Biochemist: The target is a DndE family protein from Erysipelotrichales, possibly a single domain of it, and the binder is a nanobody.

Target: MVQRIKISNKATDYLDKMQNKLHLSSKAAILRICISLSLNDSTLLNGTFLYDNNNGFDISLDTLFGDYSVFFEGLIKNHYKKEMTDKEYVEQVIGHIERGIVILYGEFATTNTTHELIKRLVDDYR

Starting nanobody: QVQLQESGGGLVQAGGSLRLSCAASERISSLGAIGWFRQGPGKEREFAAAILLFVDFTYYADSVKGRFTISRDNDKNTVYLQMNSLKPDDTAVYYCAALRSARLSLLSNPSGYDYWGQGTQVTVSS

Co-folded model of the target and the binder:
Amino acid sequence: MVQRIKISNKATDYLDKMQNKLHLSSKAAILRICISLSLNDSTLLNGTFLYDNNNGFDISLDTLFGDYSVFFEGLIKNHYKKEMTDKEYVEQVIGHIERGIVILYGEFATTNTTHELIKRLVDDYR
Amino acid sequence: QVQLQESGGGLVQAGGSLRLSCAASERISSLGAIGWFRQGPGKEREFAAAILLFVDFTYYADSVKGRFTISRDNDKNTVYLQMNSLKPDDTAVYYCAALRSARLSLLSNPSGYDYWGQGTQVTVSS
């Protein structure tokens, strides 16, 4: 059975705006960047990012991660340093997307390509 | 745990080209990034190029930008460094390294990389 996630309407709006301007073919790639940015913050997620009633963009975990599912599962579970149920894991994926997309959208306004956006994030977080 | 093996080094005339390979002992889709670093005679090890694997983003040091191109072949678990327009200053031992983290701030930082190859010598004659 393939697990699915939904993100908030606000996160969906950010995602759509970034995909349109950045000429990306894949929303999944943007969402993977979002998770990586959120995990760069050592602070554990708070309740603000752990919504249980989202109505926005819907994607399966298989499509979201593709070949990278083992990599991201390892990062998320290691970030919390404890065992995690499948439900808890899905909640953390959503939460890391929600936190990360705010960070990414904040950098978005000054860039025209995915390469420029990521380079800015690499340079700014040195 | 991952083993990295560089190959493709050698002697080349200034203006020439070489392609380096970094073969990984596991699927590169389980890694966050592969980076190339180099150490010239009497110099500190310095960043040359990296690929952020989960979004296929490439990042280059200013000294090699436009001349070096990093690429990957997932089926062969290999990352390549195509080096064109080589100069005597490019003479160095070239190391590939693997980053299991998704932290973008570590992409150009050798201290952040978890696993290292043994290096391959590149010598550019004038």
């Amino acid at each position: 059975m393939v697990q699915r996630i939904k993100i908030s309407n606000k996160a969906t709006d950010y995602l759509d705006k970034m995909q349109n301007k950045l000429h990306l073919s894949s929303k999944a790639a943007i969402l993977r960047i979002c998770i990586s940015l959120s995990l760069n913050d050592s602070t554990l997620l708070n309740g603000t990012f752990l919504y249980d009633n989202n109505n926005g963009f819907d994607i399966s975990l298989d499509t979201l991660f593709g070949d990278y599912s083992v990599f991201f599962e390892g990062l998320i579970k290691n970030h919390y340093k404890k065992e995690m149920t499948d439900k808890e894991y899905v909640e953390q994926v959503i939460g890391h997307i929600e936190r990360g997309i705010v960070i990414l959208y904040g950098e978005f306004a000054t860039t025209n390509t995915t390469h420029e956006l990521i380079k800015r994030l690499v340079d700014d977080y040195r | 745990q991952v083993q990295l093996q560089e190959s493709g080094g050698g002697l080349v005339q200034a203006g020439g080209s070489l392609r380096l390979s970094c073969a990984a002992s596991e699927r590169i889709s389980s890694l966050g990034a592969i980076g190339w670093f180099r150490q010239g005679p009497g110099k500190e090890r310095e960043f040359a190029a990296a690929i952020l694997l989960f979004v296929d983003f490439t990042y280059y040091a200013d000294s090699v930008k436009g001349r070096f191109t990093i690429s990957r072949d997932n089926d062969k678990n290999t990352v390549y460094l195509q080096m064109n327009s080589l100069k005597p200053d490019d003479t160095a031992v070239y190391y590939c390294a693997a980053l299991r983290s998704a932290r973008l701030s570590l992409l150009s930082n050798p201290s952040g990389y978890d696993y290292w190859g043994q290096g391959t010598q590149v010598t550019v004659s004038s």

Where do they meet?

Structural biologist: On a largely helical surface. The nanobody's CDR2 and CDR3 loops, with help from CDR1, cover the target around Ile33, Phe71 and Val122. Numbering runs sequentially along each chain, not by an antibody scheme. Every structure and effect on binding here comes from computation rather than experiment.

Biochemist: What does p.Ala102Ile in CDR3 do?

Structural biologist: Predicted binding is unchanged. Alanine rests against the target's Ser36 and Phe71, and isoleucine also reaches Leu39, Asn40 and Leu75. The extra contact brings no clear benefit, so the starting design remains the incumbent, our best so far.

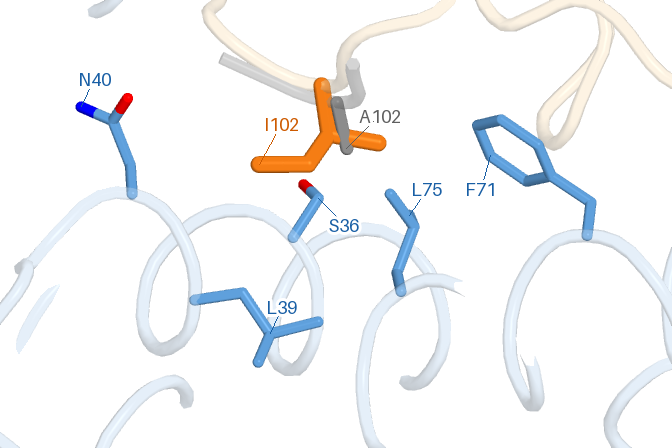
The p.Ala102Ile replacement, with the old side chain gray, the new one orange and target residues, including Ser36, Phe71 and Leu75, blue. In every panel, a dashed line is a polar contact in that particular model; a bond that most other predictions lack is treated as absent in the text.

Biochemist: And p.Ala102Phe?

Structural biologist: That is predicted to impair binding. The ring touches target Ser36 but loses Phe71, although binder Leu104 picks up target Val122. Since isoleucine is tolerated, this spot may take moderate bulk but not a rigid ring. Alanine stays.

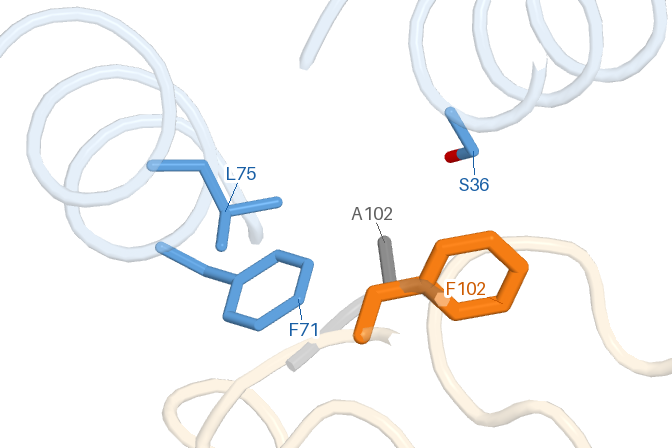
The p.Ala102Phe replacement beside target Ser36, Phe71 and Leu75.

Biochemist: What about p.Phe54Met in CDR2?

Structural biologist: Predicted binding is greatly reduced. Phenylalanine nestles among the target's Arg32, Ser36, Tyr68, Phe71 and Phe72, with a backbone hydrogen bond to Arg32. The mutant cannot be placed reliably, so I can only infer that a flexible chain is a poor substitute for a ring in this aromatic cluster.

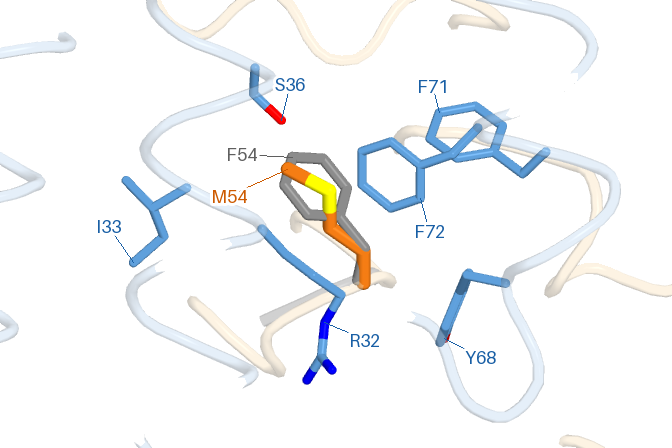
The p.Phe54Met replacement with target Arg32, Tyr68, Phe71 and Phe72.

Biochemist: How does p.Ser105Gly in CDR3 fare?

Structural biologist: Predicted binding is improved, and this mutant becomes the incumbent. Serine leans on target Tyr125, whereas glycine forms a backbone-to-backbone hydrogen bond with target Leu121. Binder Ala102 gains a backbone hydrogen bond to target Ser36, and binder Tyr59 settles against target Asp123, while binder Arg103 eases off target Asn40. The gain may come from the loop seating itself differently once serine is gone.

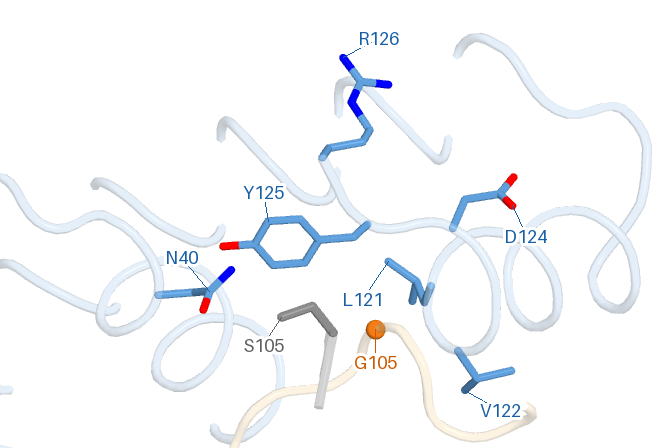
The p.Ser105Gly replacement near target Leu121, Val122 and Tyr125.

Biochemist: Next door, what does p.Leu104Lys do?

Structural biologist: It sharply reduces predicted binding. Leucine lies against the target's Leu37 and Leu121, and the mutant has no trustworthy bound arrangement. Burying a charge in that greasy patch is probably costly.

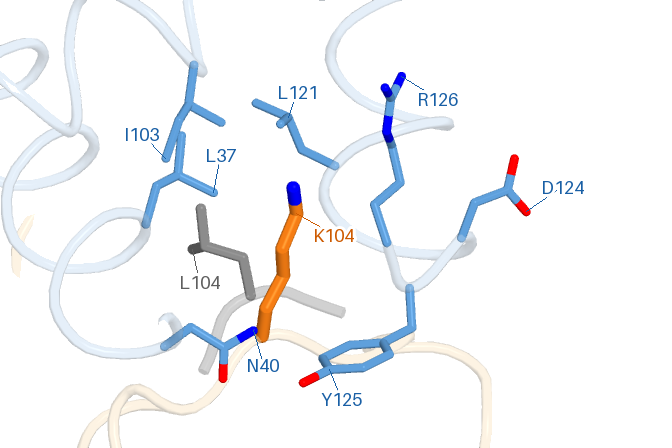
The p.Leu104Lys mutant laid onto the earlier design's pose, near target Leu37, Leu121 and Tyr125.

Biochemist: And p.Tyr59Arg in CDR2?

Structural biologist: It is predicted to impair binding severely. Tyrosine lies along the target's Lys119, Val122 and Asp123, hydrogen-bonding to the last. Arginine keeps Val122 and forms a salt bridge with Asp123, but brings its positive charge close to Lys119. That repulsion may outweigh the bridge. Binder Ala102 also loses its hydrogen bond to target Ser36.

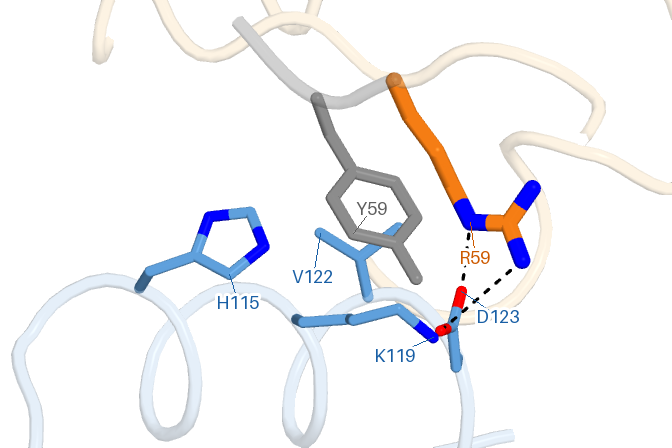
The p.Tyr59Arg replacement beside target Lys119, Val122 and Asp123.

Biochemist: What happens with p.Phe57Met in the same loop?

Structural biologist: Predicted binding is about the same, so phenylalanine stays. Either side chain meets target Ile118, which suggests that this contact needs hydrophobic surface more than an aromatic ring.

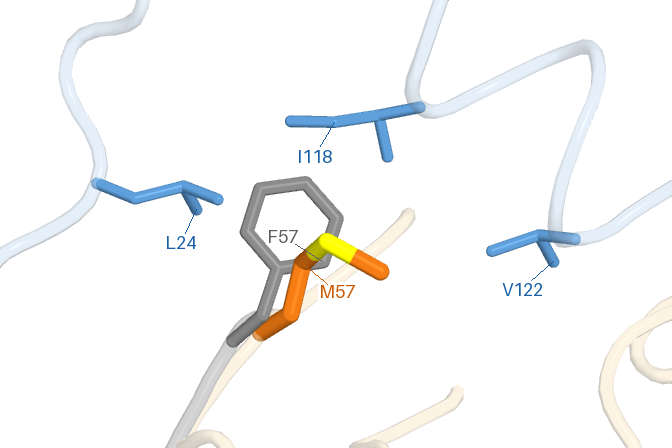
The p.Phe57Met replacement with target Leu24, Ile118 and Val122.

Biochemist: Back in CDR3, what about p.Arg103Asn?

Structural biologist: This is predicted to improve binding, and it joins Gly105 in the incumbent. Arginine only grazes the target's Ser36 and Asn40, whereas asparagine sits against Asn40. A compact amide may suit that polar neighbour better than a long, charged chain. The gain comes despite looser packing of binder Tyr59 and Leu104 against target Asp123 and Leu37, respectively, and loss of the hydrogen bond from binder Ala102.

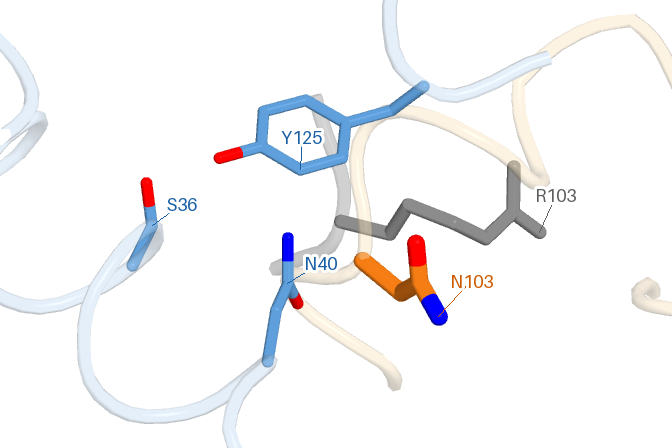
The p.Arg103Asn replacement near target Ser36, Asn40 and Tyr125.

Biochemist: How does p.Tyr59Phe compare with that design?

Structural biologist: Predicted binding is reduced, so tyrosine is kept. The ring still contacts the target's Lys119 and Val122, but without the hydroxyl it cannot hydrogen-bond to Asp123. That is the likely cost in this background.

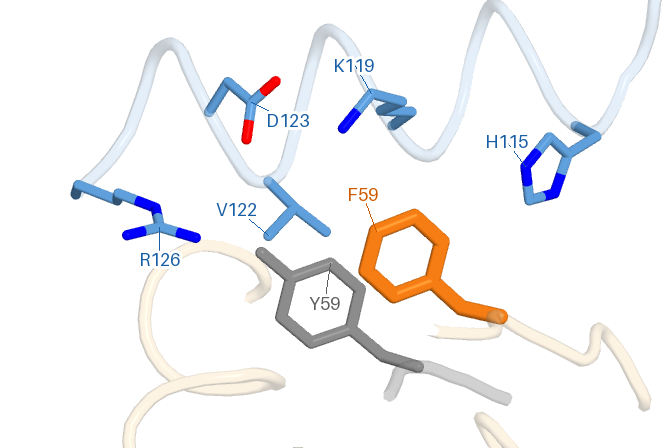
The p.Tyr59Phe replacement alongside target Lys119, Val122 and Asp123.

Biochemist: What does p.Ser30Gly do in CDR1?

Structural biologist: It leaves predicted binding unchanged and is not carried forward. Both residues merely brush target Phe71, so there seems little to gain or lose.

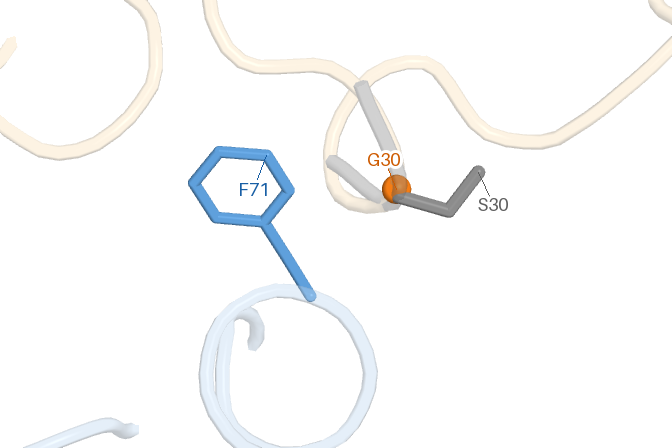
The p.Ser30Gly replacement near target Phe71.

Biochemist: How about p.Thr58Glu in CDR2?

Structural biologist: Predicted binding holds level, and threonine remains. In the incumbent, threonine only skims target His115, while the mutant makes a backbone hydrogen bond to it. The starting design has such a bond with threonine, so it seems to owe little to the acidic side chain.

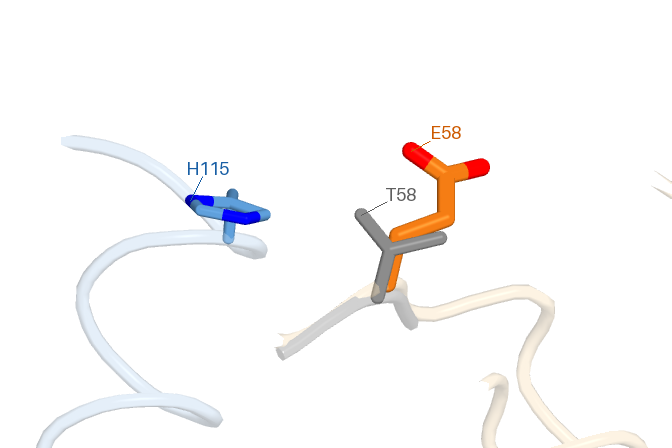
The p.Thr58Glu replacement beside target His115.

Biochemist: And p.Gly32Met in CDR1?

Structural biologist: Here predicted binding is reduced. Methionine presses against target Phe71, which glycine hardly reaches, but binder Ala102 loses its contacts with target Ser36 and Phe71. Binder Tyr59 also loses its hydrogen bond to target Asp123. CDR2 gains contacts with the target's Ile33, Thr114 and His115, yet the added bulk may crowd CDR3 out of place.

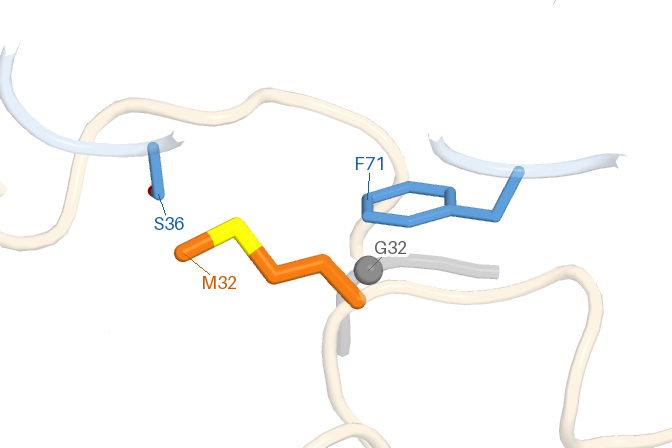
The p.Gly32Met replacement with target Ser36 and Phe71.

Biochemist: What comes of p.Val55Thr in CDR2?

Structural biologist: Predicted binding is improved, so the incumbent now carries Thr55, Asn103 and Gly105. Valine contacts the target's Ile33 and Ile118, while threonine, similar in shape but more polar, contacts Ala29 and Ile33. Binder Phe57 trades target His115 for Leu24, Ile33 and Thr114, and this repacking may explain the gain. Binder Tyr59 loses its hydrogen bond to target Asp123, so that bond appears dispensable in some settings.

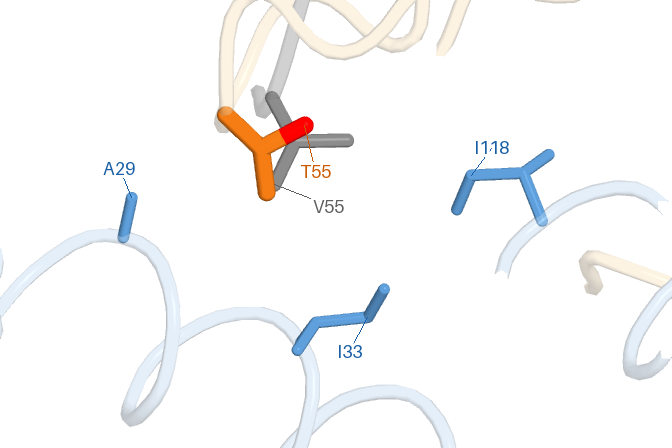
The p.Val55Thr replacement near target Ala29, Ile33 and Ile118.

Biochemist: One position back, what does p.Phe54Leu do?

Structural biologist: It is predicted to impair binding greatly. Leucine keeps the backbone hydrogen bond to target Arg32 and still meets the target's Tyr68, Phe71 and Phe72, but gives up the ring's packing against Arg32, Ile33 and Ser36. Binder Ser29 also comes away from target Asp67. With methionine faring badly too, being hydrophobic seems insufficient here, and a broad, flat ring is probably needed to span the pocket.

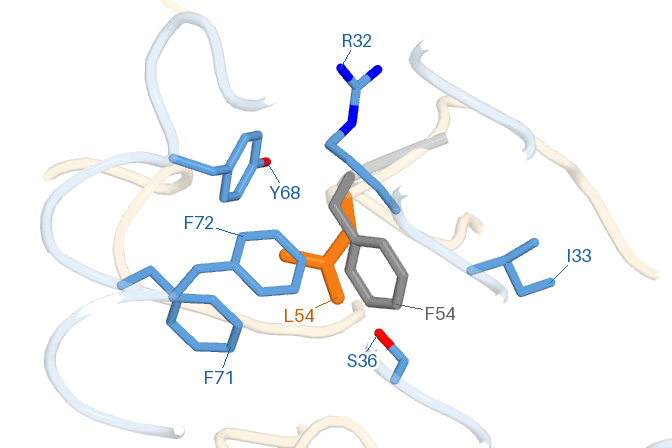
The p.Phe54Leu replacement among target Arg32, Ile33, Ser36, Tyr68, Phe71 and Phe72.

Biochemist: What about p.Ser108Glu in CDR3?

Structural biologist: Predicted binding is essentially unchanged, so the incumbent stands. Serine scarcely reaches the target's Val122 and Arg126. Glutamate rests on Val122 and forms a salt bridge with Arg126, but it also approaches the negative charge of target Asp123, and binder Leu104 loses target Leu37. The gains and costs may cancel.

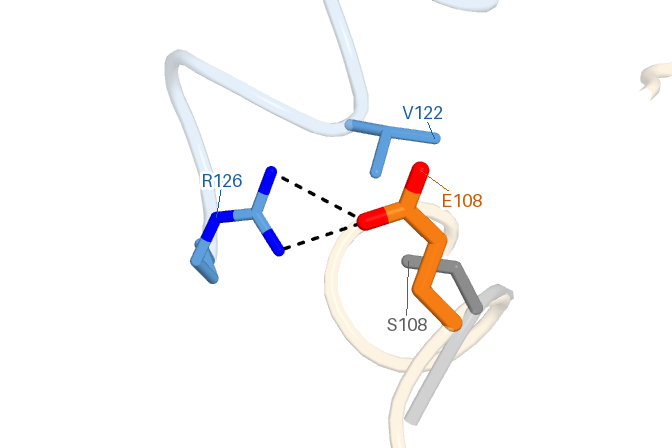
The p.Ser108Glu replacement beside target Val122 and Arg126.

Biochemist: And p.Leu104Thr?

Structural biologist: Predicted binding is much reduced. The incumbent's leucine bridges the target's Leu37 and Leu121, and the mutant's placement is too uncertain to read contacts from. Threonine is shorter and more polar, so it probably cannot cover that patch. Together with lysine, it points to a need for a sizeable nonpolar side chain.

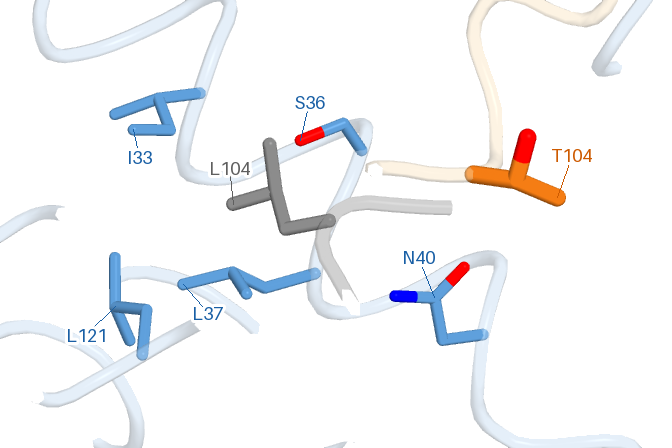
The p.Leu104Thr mutant laid onto the earlier design's pose, near target Ile33, Leu37 and Leu121.

Biochemist: How does p.Gly105Phe fare?

Structural biologist: There is no clear change in predicted binding, and glycine is retained. In this incumbent, glycine makes only glancing contact with the target's Val122, Tyr125 and Arg126, whereas the ring lies against Leu37, Asn40, Leu121 and Tyr125. Binder Asn103 exchanges its packing against target Asn40 for a hydrogen bond, and binder Leu107 loses target Val122. So smallness is not essential here, and the ring's own contacts may make up for the backbone freedom that glycine offers.

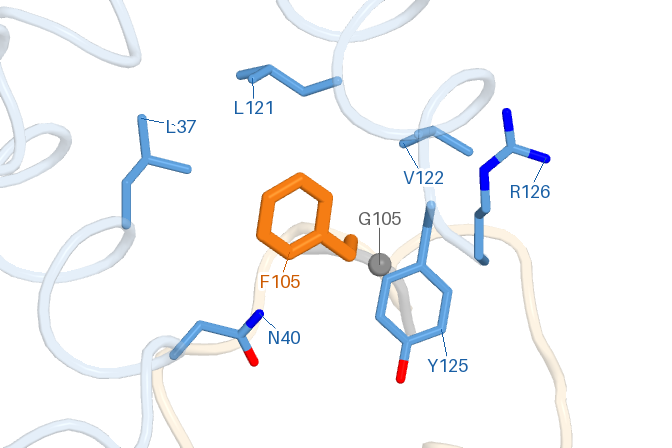
The p.Gly105Phe replacement with target Leu37, Asn40, Leu121 and Tyr125.

Biochemist: What happens with p.Asn103Ser?

Structural biologist: This replacement is predicted to impair binding heavily. Asparagine sits against target Asn40, while serine all but loses touch with it. Arginine also engages it poorly, so an intermediate reach seems to matter, though that contact alone hardly explains so large a drop.

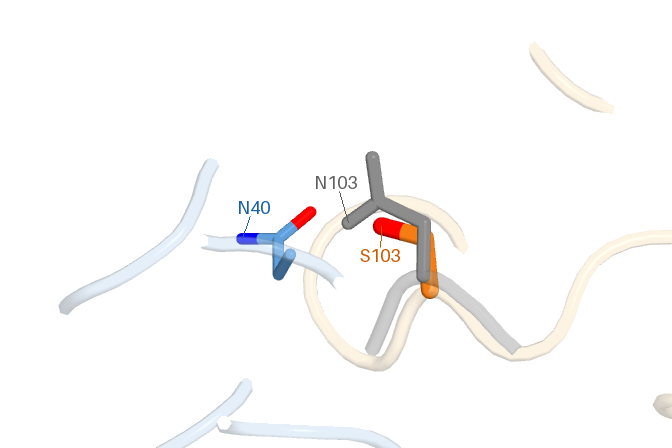
The p.Asn103Ser replacement beside target Asn40.

Biochemist: Which design comes out best overall?

Structural biologist: The one carrying p.Val55Thr + p.Arg103Asn + p.Ser105Gly. Its predicted binding is greatly improved over the starting nanobody's, and its interface is modelled with confidence.

Final nanobody: QVQLQESGGGLVQAGGSLRLSCAASERISSLGAIGWFRQGPGKEREFAAAILLFTDFTYYADSVKGRFTISRDNDKNTVYLQMNSLKPDDTAVYYCAALRSANLGLLSNPSGYDYWGQGTQVTVSS

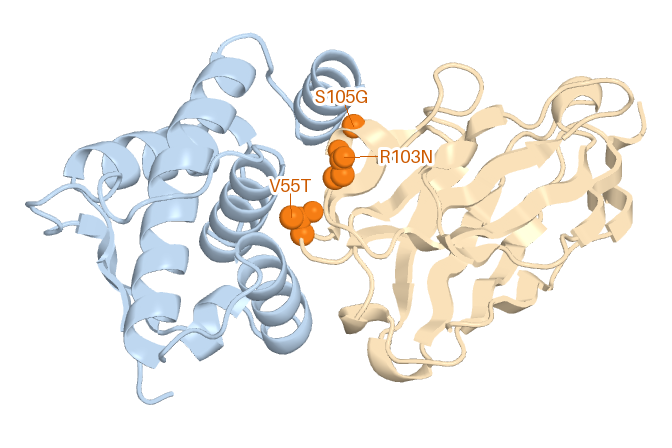
The whole final complex, with the target pale blue, the binder pale orange and the side chains that differ from the start as orange spheres.

Biochemist: So what does this target want from a binder?

Structural biologist: The predictions favor two hydrophobic anchors: an aromatic ring at binder position 54, between the target's Arg32, Ile33 and Ser36 on one side and Tyr68, Phe71 and Phe72 on the other, and a leucine at 104 against target Leu37 and Leu121. Around them, they favor tyrosine at 59 along target Lys119 and Val122, asparagine at 103 against target Asn40, and threonine over valine at 55. Binder position 57 accepts phenylalanine or methionine, and 102 alanine or isoleucine. At 105, glycine is preferred to serine, and phenylalanine does about as well as glycine.

They disfavor swapping the ring at 54 for a nonaromatic chain, putting a charged or small polar residue at 104, placing a positive charge at 59 beside target Lys119, and shortening 103 to serine. A bulky residue at binder position 32 or a ring at 102 is also predicted to impair binding. Extra contacts, even salt bridges, do not by themselves improve predicted binding, so each has to be weighed against nearby like charges and whatever it displaces.